# Designing an antibody against the ACT-like domain of yeast threonine dehydratase

A tyrosine stands out from a strand of the target, with a phenylalanine and other tyrosines around it. This aromatic patch belongs to the ACT-like domain of mitochondrial threonine dehydratase from Saccharomyces cerevisiae, and the binder facing it is an antibody Fv.

Target sequence: VFMLVTLPDVPGAFKKMQKIIHPRSVTEFSYRYNEHRHESSSEVPKAYIYTSFSVVDREKEIKQVMQQLNALGFEAVDISD

Starting antibody: VH: EVQLVQSGAEVKKPGSSVKVSCKASGGSSKRSLASWVRQAPGQGLEWMGVIILLVKAADYAQKFQGRVTITADESTSTAYMELSSLRSEDTAVYYCARIVILGRTFLYAYWGQGTLVTVSS VL: NFMLTQPHSVSESPGKTVTISCTRSSGSIGDDDVQWYQQRPGSAPTTVIYRNDERPSGVPDRFSGSIDSSSNSASLTISGLKTEDEADYYCQSTDRDRAVHVFGGGTKLTVL

Modelled complex:
Amino acid sequence: VFMLVTLPDVPGAFKKMQKIIHPRSVTEFSYRYNEHRHESSSEVPKAYIYTSFSVVDREKEIKQVMQQLNALGFEAVDISD
Amino acid sequence: EVQLVQSGAEVKKPGSSVKVSCKASGGSSKRSLASWVRQAPGQGLEWMGVIILLVKAADYAQKFQGRVTITADESTSTAYMELSSLRSEDTAVYYCARIVILGRTFLYAYWGQGTLVTVSS
Amino acid sequence: NFMLTQPHSVSESPGKTVTISCTRSSGSIGDDDVQWYQQRPGSAPTTVIYRNDERPSGVPDRFSGSIDSSSNSASLTISGLKTEDEADYYCQSTDRDRAVHVFGGGTKLTVL
């Protein structure tokens, strides 16, 4: 499974994402992009994370992972082929 | 397969701006990025920035931060690079590229033909 | 950020073998995959090696890539050199944590 996850670029956010994916085998990496356009103190910059992990039951596990990420306010898009 | 066609050569005065277009034909992947890379005469390849096409989020090399803007228009399958406050040192061939993500690899799989931008007084 | 350093030029005779080095300045060469691009005069770059050692379809098997952790470098090796191999060659990698794309300085290959 390959996902693009959008989360706030704040301490601990990336670790929370990793805890939701764990203990699944992570076979690929994260590419972290930070949005710098808004320097306003009222907006938190976003980070865009490419991540991949192994699953046994694809439909069930993708749904569970995305639901858990959404519960934290993180956006997730399945970008698998 | 993706084909990238760029806008034509431009001659610019110092202090002006240039906007180069890059039109894609062929399929687009959810894992595709567009990137801009320039090459001054007799010099090597210099990375300028990238855009995540799926979410239109751009990031730039530190050298160009504040002068470059990379955008995309999904309705026309066209990416753009705008470089402001031009100097003679910005004279270069500007390439667009499409990056394909293969596992942890970011492959510059498809390249446009290049656009010569000449900055002279 | 890391840098990728290449020799400015290399030359060798037709039929011989040449190796172009690409040395990574910080971190491990094995952390981020290395690509190699060929650029002929007046043309855009094209891929000859990706993921350290894989060839795209249509690239002759006389092109090969490798990495070496002890020298912290990647290598492009071209055996059976032909005059059409005369070009500039660039290595490339991506610092995935900092979202920085890095090209080597380029190597001009002359086939004499």

Every structure and outcome here is a computational prediction, and none is a laboratory measurement. Binder residues are labelled heavy or light, and unlabelled residues belong to the target. Numbering runs sequentially along each chain, without an antibody scheme. Each variant is built on the template, the best design so far, and compared with it.

At the start, light CDR3 and heavy CDR3 share that tyrosine, Y31, and nearby F29. Heavy CDR2 covers L4, Y33, Y48, Y50 and V77, while heavy CDR1 reaches F2, I79 and D81.

## Light CDR3 and heavy CDR2

For the variant with heavy L54I, heavy I101V, light T94I and light R96K, predicted affinity stays level with the template's. Heavy I54 trades L4 for I79, and heavy V101 adds F2. However, light I94 leaves Y31 and light K96 leaves F29, so gains and losses may cancel.

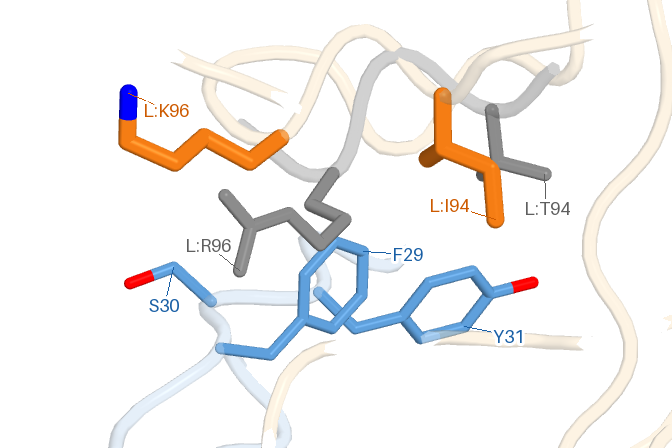
Light R96K and light T94I appear beside F29, S30 and Y31, with old side chains gray, new ones orange and target residues blue. In every panel, a dashed line is a polar contact in that particular model; some don't hold up in repeat predictions, and the text doesn't count them.

Next to the template, a variant with only heavy L54I and light R96K is predicted to bind equally well. The lysine keeps F29, adds Y31 and pairs its backbone with that of R32. Perhaps offsetting this, heavy I54 loses L4 and heavy I52 loses Y50.

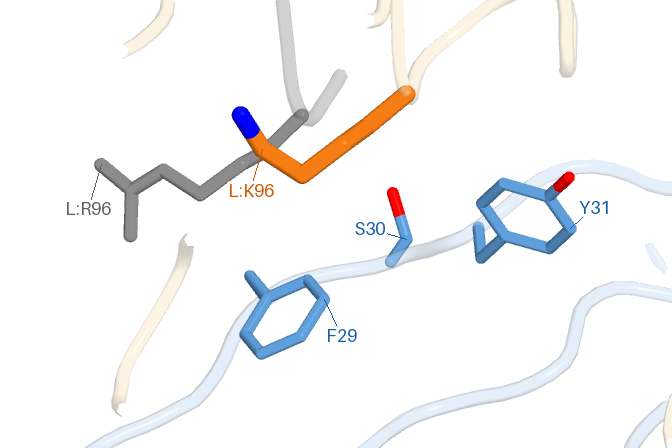
Light R96K is shown with F29, S30 and Y31.

With heavy I52V, heavy L54K, heavy G103L and light H101V, the modelled binder falls far short of the template. No reliable pose emerges, leaving only the old contacts as clues. The edits shorten heavy I52 amid the tyrosines, put a charge where leucine meets L4 and V77, and remove the hydrogen bond from light H101 to Y31. Any of these could hurt.

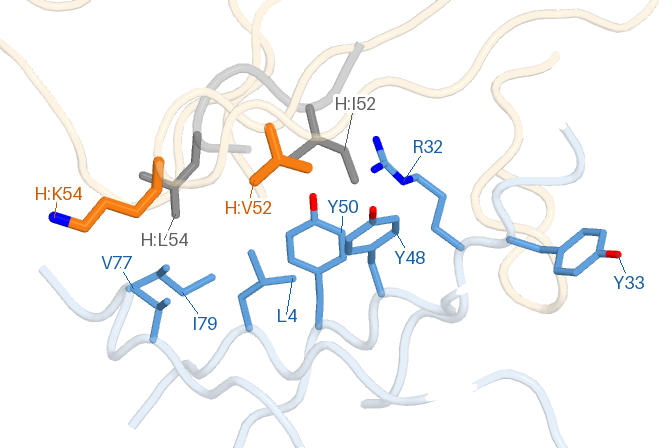
Heavy I52V and heavy L54K are shown with L4, Y33, Y48, Y50 and V77.

## The acidic edges and F29

If the binder takes on heavy K30R, heavy G103E and heavy F106M, its predicted engagement is preserved. Heavy R30 adds a salt bridge to D81 and a hydrogen bond to the D78 backbone, heavy E103 bonds to T27, and heavy M106 still covers F29 and Y31. Lost packing, of heavy V55 against L4 and heavy R104 against F29, may balance the polar gains.

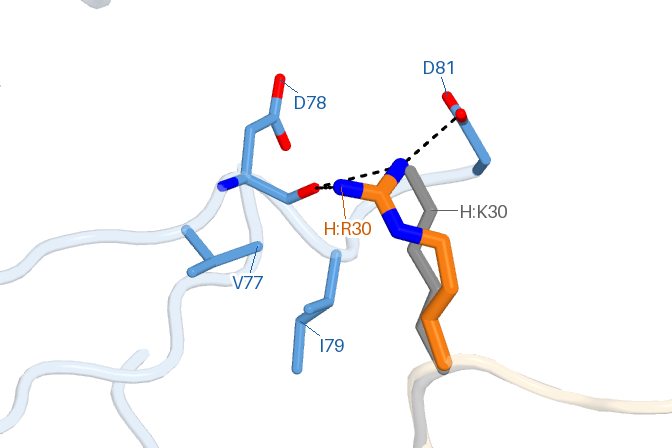
Heavy K30R is shown with V77, D78, I79 and D81.

For heavy K30R, heavy L54I, heavy G103E and light A99G together, predicted affinity falls. Heavy R30 reaches the D78 backbone without the salt bridge, heavy I54 keeps its partners, and heavy E103 lies against E28. Light G99 replaces packing against Y31 with a backbone hydrogen bond, and heavy F106 loses F29. Neighbouring acids or thinner aromatic packing could be responsible.

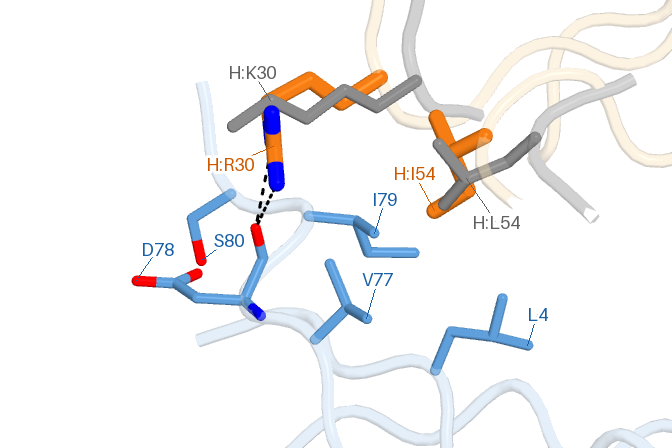
Heavy K30R and heavy L54I are shown with L4, V77, D78 and I79.

Next to the template, the variant with heavy I101V, heavy R104S and light R96K is predicted to bind about as well. Heavy V101 adds F2, heavy S104 exchanges F29 for a backbone hydrogen bond to E28, and light K96 moves from F29 to S30. The pose shifts and heavy F106 leaves F29 and Y31, a loss that new hydrogen bonds to N34 and D81 may offset.

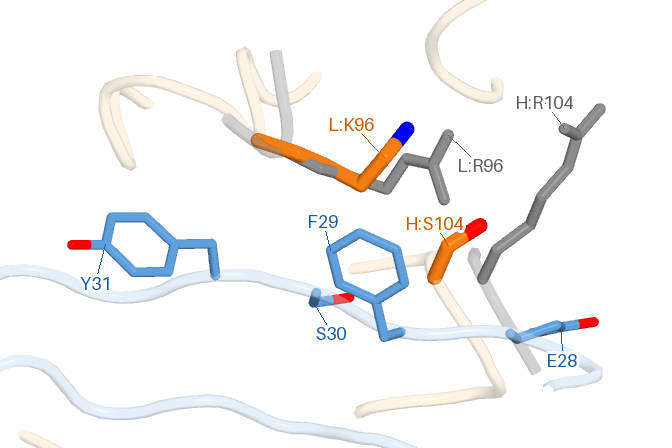
Light R96K and heavy R104S are shown with E28, F29, S30 and Y31.

With heavy A34M, heavy R104S, light T94I and light R96K, the modelled binder outperforms the template and replaces it. Heavy S104 gives up F29, but light I94 moves there from Y31, and light K96 holds F29 while pairing backbones with S30. Heavy F106 adds Y50, and heavy M34 makes no lasting contact. Isoleucine plausibly suits the nonpolar ring, although the same light edits bring no gain in the first variant, so context seems to matter.

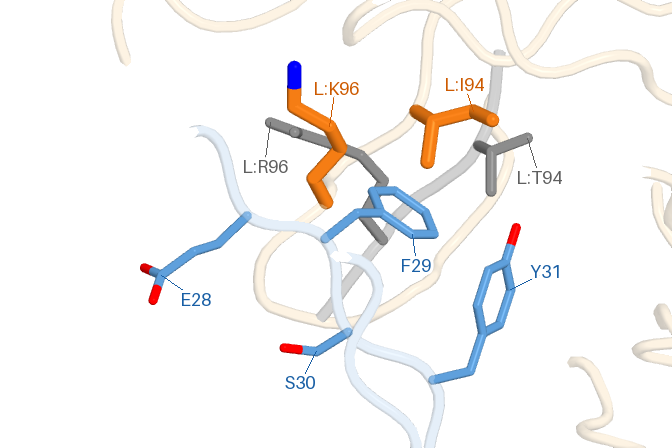
Light R96K and light T94I are shown with E28, F29, S30 and Y31.

## Heavy CDR1 and CDR2 over the tyrosines

If the binder takes on heavy L33V, heavy L54M and heavy D59W, its engagement is expected to be severely impaired. The complex cannot be placed with confidence. In the template, heavy L33 rests on Y31 and Y50, heavy L54 meets V77, and heavy D59 grazes Y31, R32 and N34. Valine may be too short, or tryptophan too bulky.

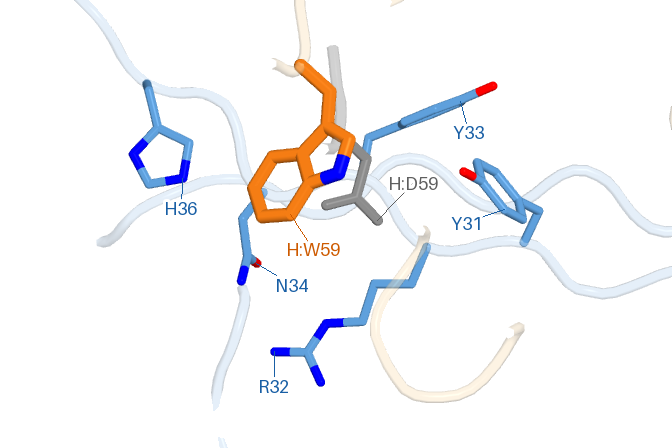
Heavy D59W is shown with Y31, R32, Y33, N34 and H36.

For the variant with heavy R31S, heavy I52L and heavy K56Y, predicted affinity drops steeply, and the pose is uncertain. Serine probably cannot span F2 and I79 as heavy R31 does, and leucine changes the branching where heavy I52 fits against Y31, Y48 and Y50. Heavy K56 has no stable contact to lose.

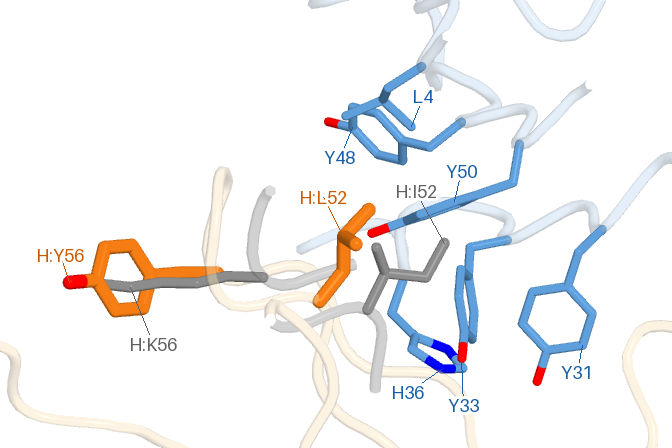
Heavy I52L and heavy K56Y are shown with Y31, Y33, Y48 and Y50.

## The CDR3 loops and their flanks

Next to the template, the variant with heavy G103E, heavy S104E and light A99G is predicted to bind better, and it becomes the template. Heavy E104 lies against E28 and F29 and hydrogen-bonds to S52, despite sharing a charge with E28. Heavy E103 finds no steady partner. Light G99 leaves Y31 to pair backbones with R32, and the pose shifts, bringing heavy L33, heavy V50 and heavy I52 onto Y33. Heavy G103E and light A99G also appear in an earlier losing variant, so the gain may depend on this new seating.

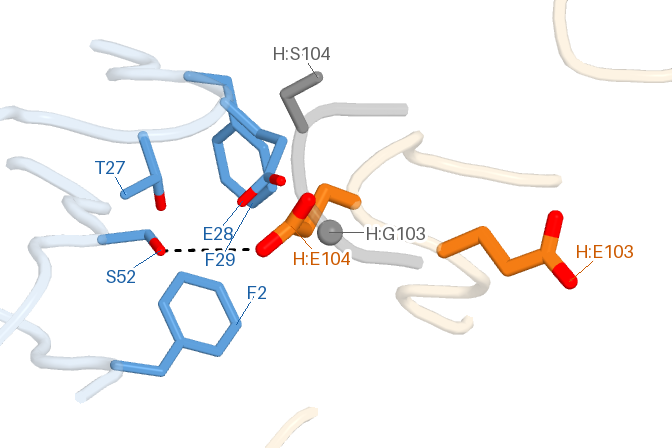
Heavy S104E and heavy G103E are shown with F2, T27, E28, F29 and S52.

With heavy R31D, heavy D59N and heavy I101T, the modelled binder does far worse than the template and has no dependable pose. Aspartate shortens the side chain covering F2 and I79 and reverses its charge near D81. Threonine adds polarity where heavy I101 meets F2, F29 and Y50. Either could be costly, as could disturbing the hold of heavy D59 on N34.

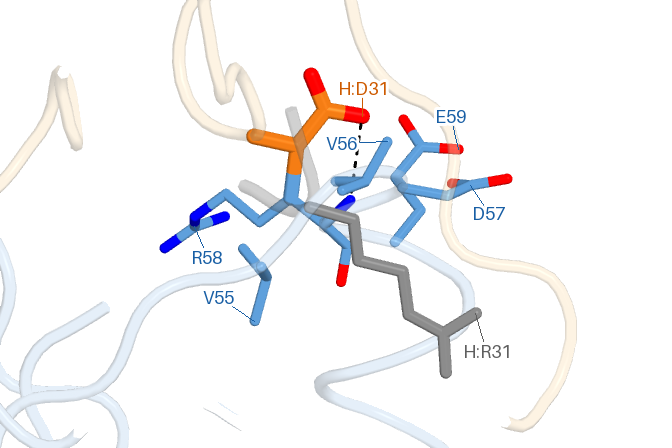
Heavy R31D is shown near V55, V56, D57, R58 and E59, with the old binder laid onto the new pose.

If the binder takes on heavy V55R and light R98E, its predicted engagement is essentially unchanged, and the template stays. Heavy R55 keeps Y48 and trades L4 for a salt bridge with E75, while light E98 only brushes R32 and N34. Heavy R31 loses F2 and heavy I101 loses Y50, which may cancel any benefit from the bridge.

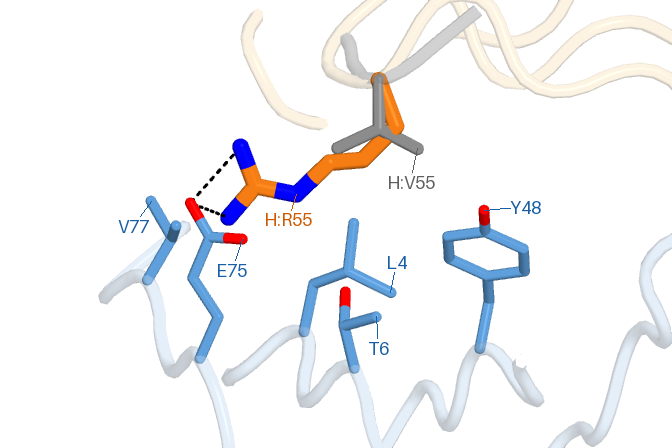
Heavy V55R is shown with L4, T6, Y48, E75 and V77.

For heavy I101V, heavy E104S and heavy L107V together, predicted affinity rises, and all are carried forward. Heavy S104 keeps F29 and loses the S52 bond, but no longer sets an acid beside E28, which now forms a salt bridge with light R51. Heavy V101 retains only F29, heavy V107 stays off the target, and the heavy F106 backbone bonds to Y31. Charge relief is a plausible contributor in this pose, though no edit is isolated.

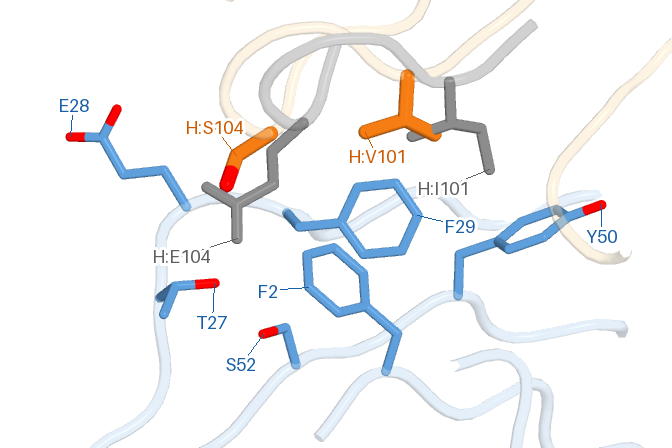
Heavy E104S and heavy I101V are shown with F2, E28, F29, Y50 and S52.

## Heavy CDR1 and the ends of the target chain

Next to the template, the variant with heavy S28T and heavy S32D is predicted to bind slightly better, and it takes over. Neither position has a steady target contact before or after, so direct contacts do not explain the gain. Elsewhere, heavy K30 gains a hydrogen bond to the D78 backbone, and heavy D59 loses its bond to the N34 backbone.

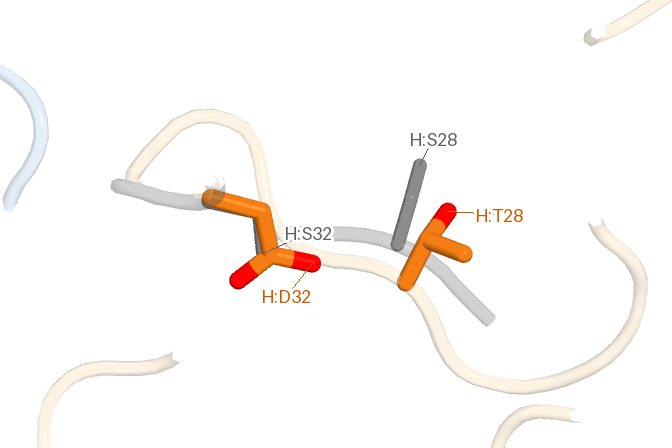
Heavy S28T and heavy S32D are shown, with no target residue close enough to draw.

With heavy R31Y, heavy A57N and light K96Y, the modelled binder greatly underperforms the template, and its placement is unreliable. Rigid rings replace the flexible heavy R31, which lies along F2, I79 and D81, and light K96, which rests on Y31. Asparagine may also crowd Y48, where heavy A57 sits.

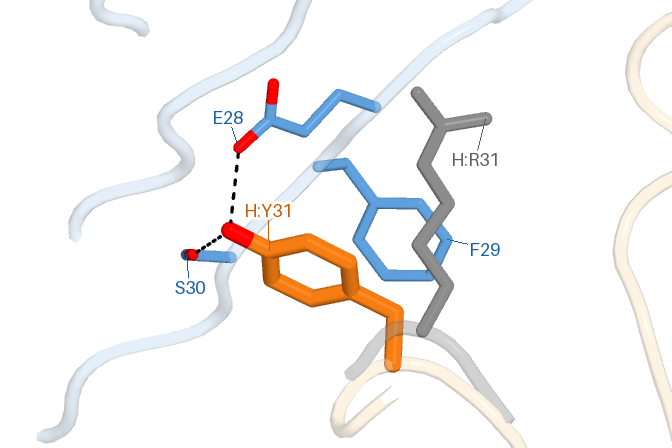
Heavy R31Y is shown near E28, F29 and S30, with the old binder laid onto the new pose.

If the binder takes on heavy R31N, heavy V101W and light D97A, its engagement is predicted to suffer badly, again without a trustworthy pose. Asparagine lacks arginine's reach toward F2 and I79, and tryptophan may not fit where heavy V101 meets F29. Light D97 only skims R32, making it a less likely cause.

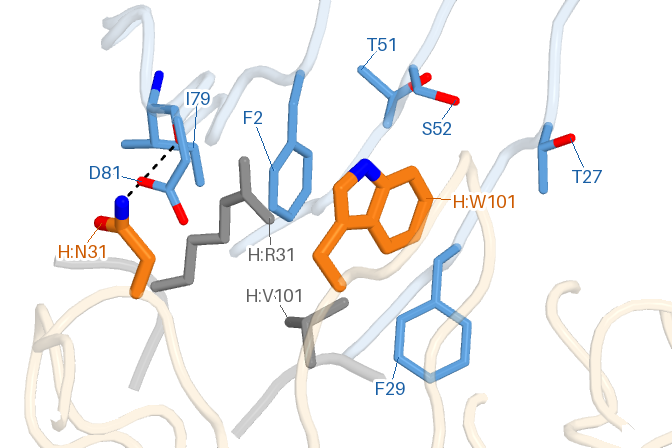
Heavy R31N and heavy V101W are shown with F2, F29, I79 and D81.

## The whole interface

The best design carries heavy S28T, heavy S32D, heavy A34M, heavy I101V, heavy G103E, heavy R104S and heavy L107V, with light T94I, light R96K and light A99G. It is predicted to bind far better than the start, with a confidently modelled interface.

Final antibody: VH: EVQLVQSGAEVKKPGSSVKVSCKASGGTSKRDLMSWVRQAPGQGLEWMGVIILLVKAADYAQKFQGRVTITADESTSTAYMELSSLRSEDTAVYYCARIVVLESTFVYAYWGQGTLVTVSS VL: NFMLTQPHSVSESPGKTVTISCTRSSGSIGDDDVQWYQQRPGSAPTTVIYRNDERPSGVPDRFSGSIDSSSNSASLTISGLKTEDEADYYCQSIDKDRGVHVFGGGTKLTVL

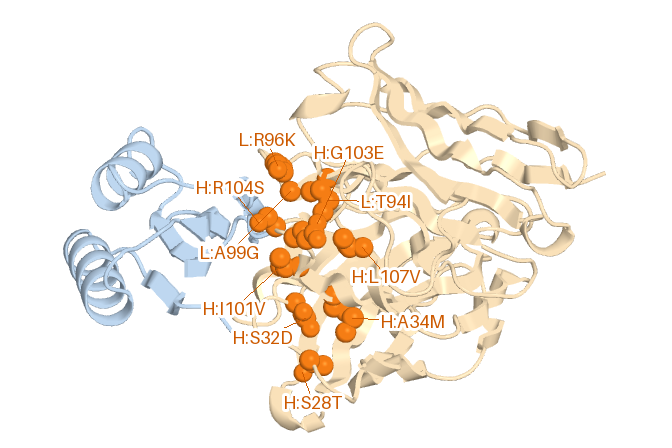
The final complex shows the target in pale blue, the binder in pale orange and side chains that differ from the start as orange spheres.

The predictions favor nonpolar side chains over the aromatic patch. Heavy F106 spans F29, Y31, Y33 and Y50, supported by heavy L33, heavy V50, heavy I52, heavy V101 and light I94. Heavy L54 and heavy V55 extend that cover to V77, L4 and Y48.

At the rim, they favor the long, positive heavy R31 along F2, I79 and D81, and light K96 and light G99 pairing backbones with R32. A small, neutral heavy S104 suits the final pose, where light R51 meets E28.

They argue against replacing heavy R31, heavy I52 or heavy D59, and against bulky or polar residues at heavy position 101. Every such variant fares far worse, though always alongside other edits. They also give no reason to trade established nonpolar packing for an extra salt bridge at the edge.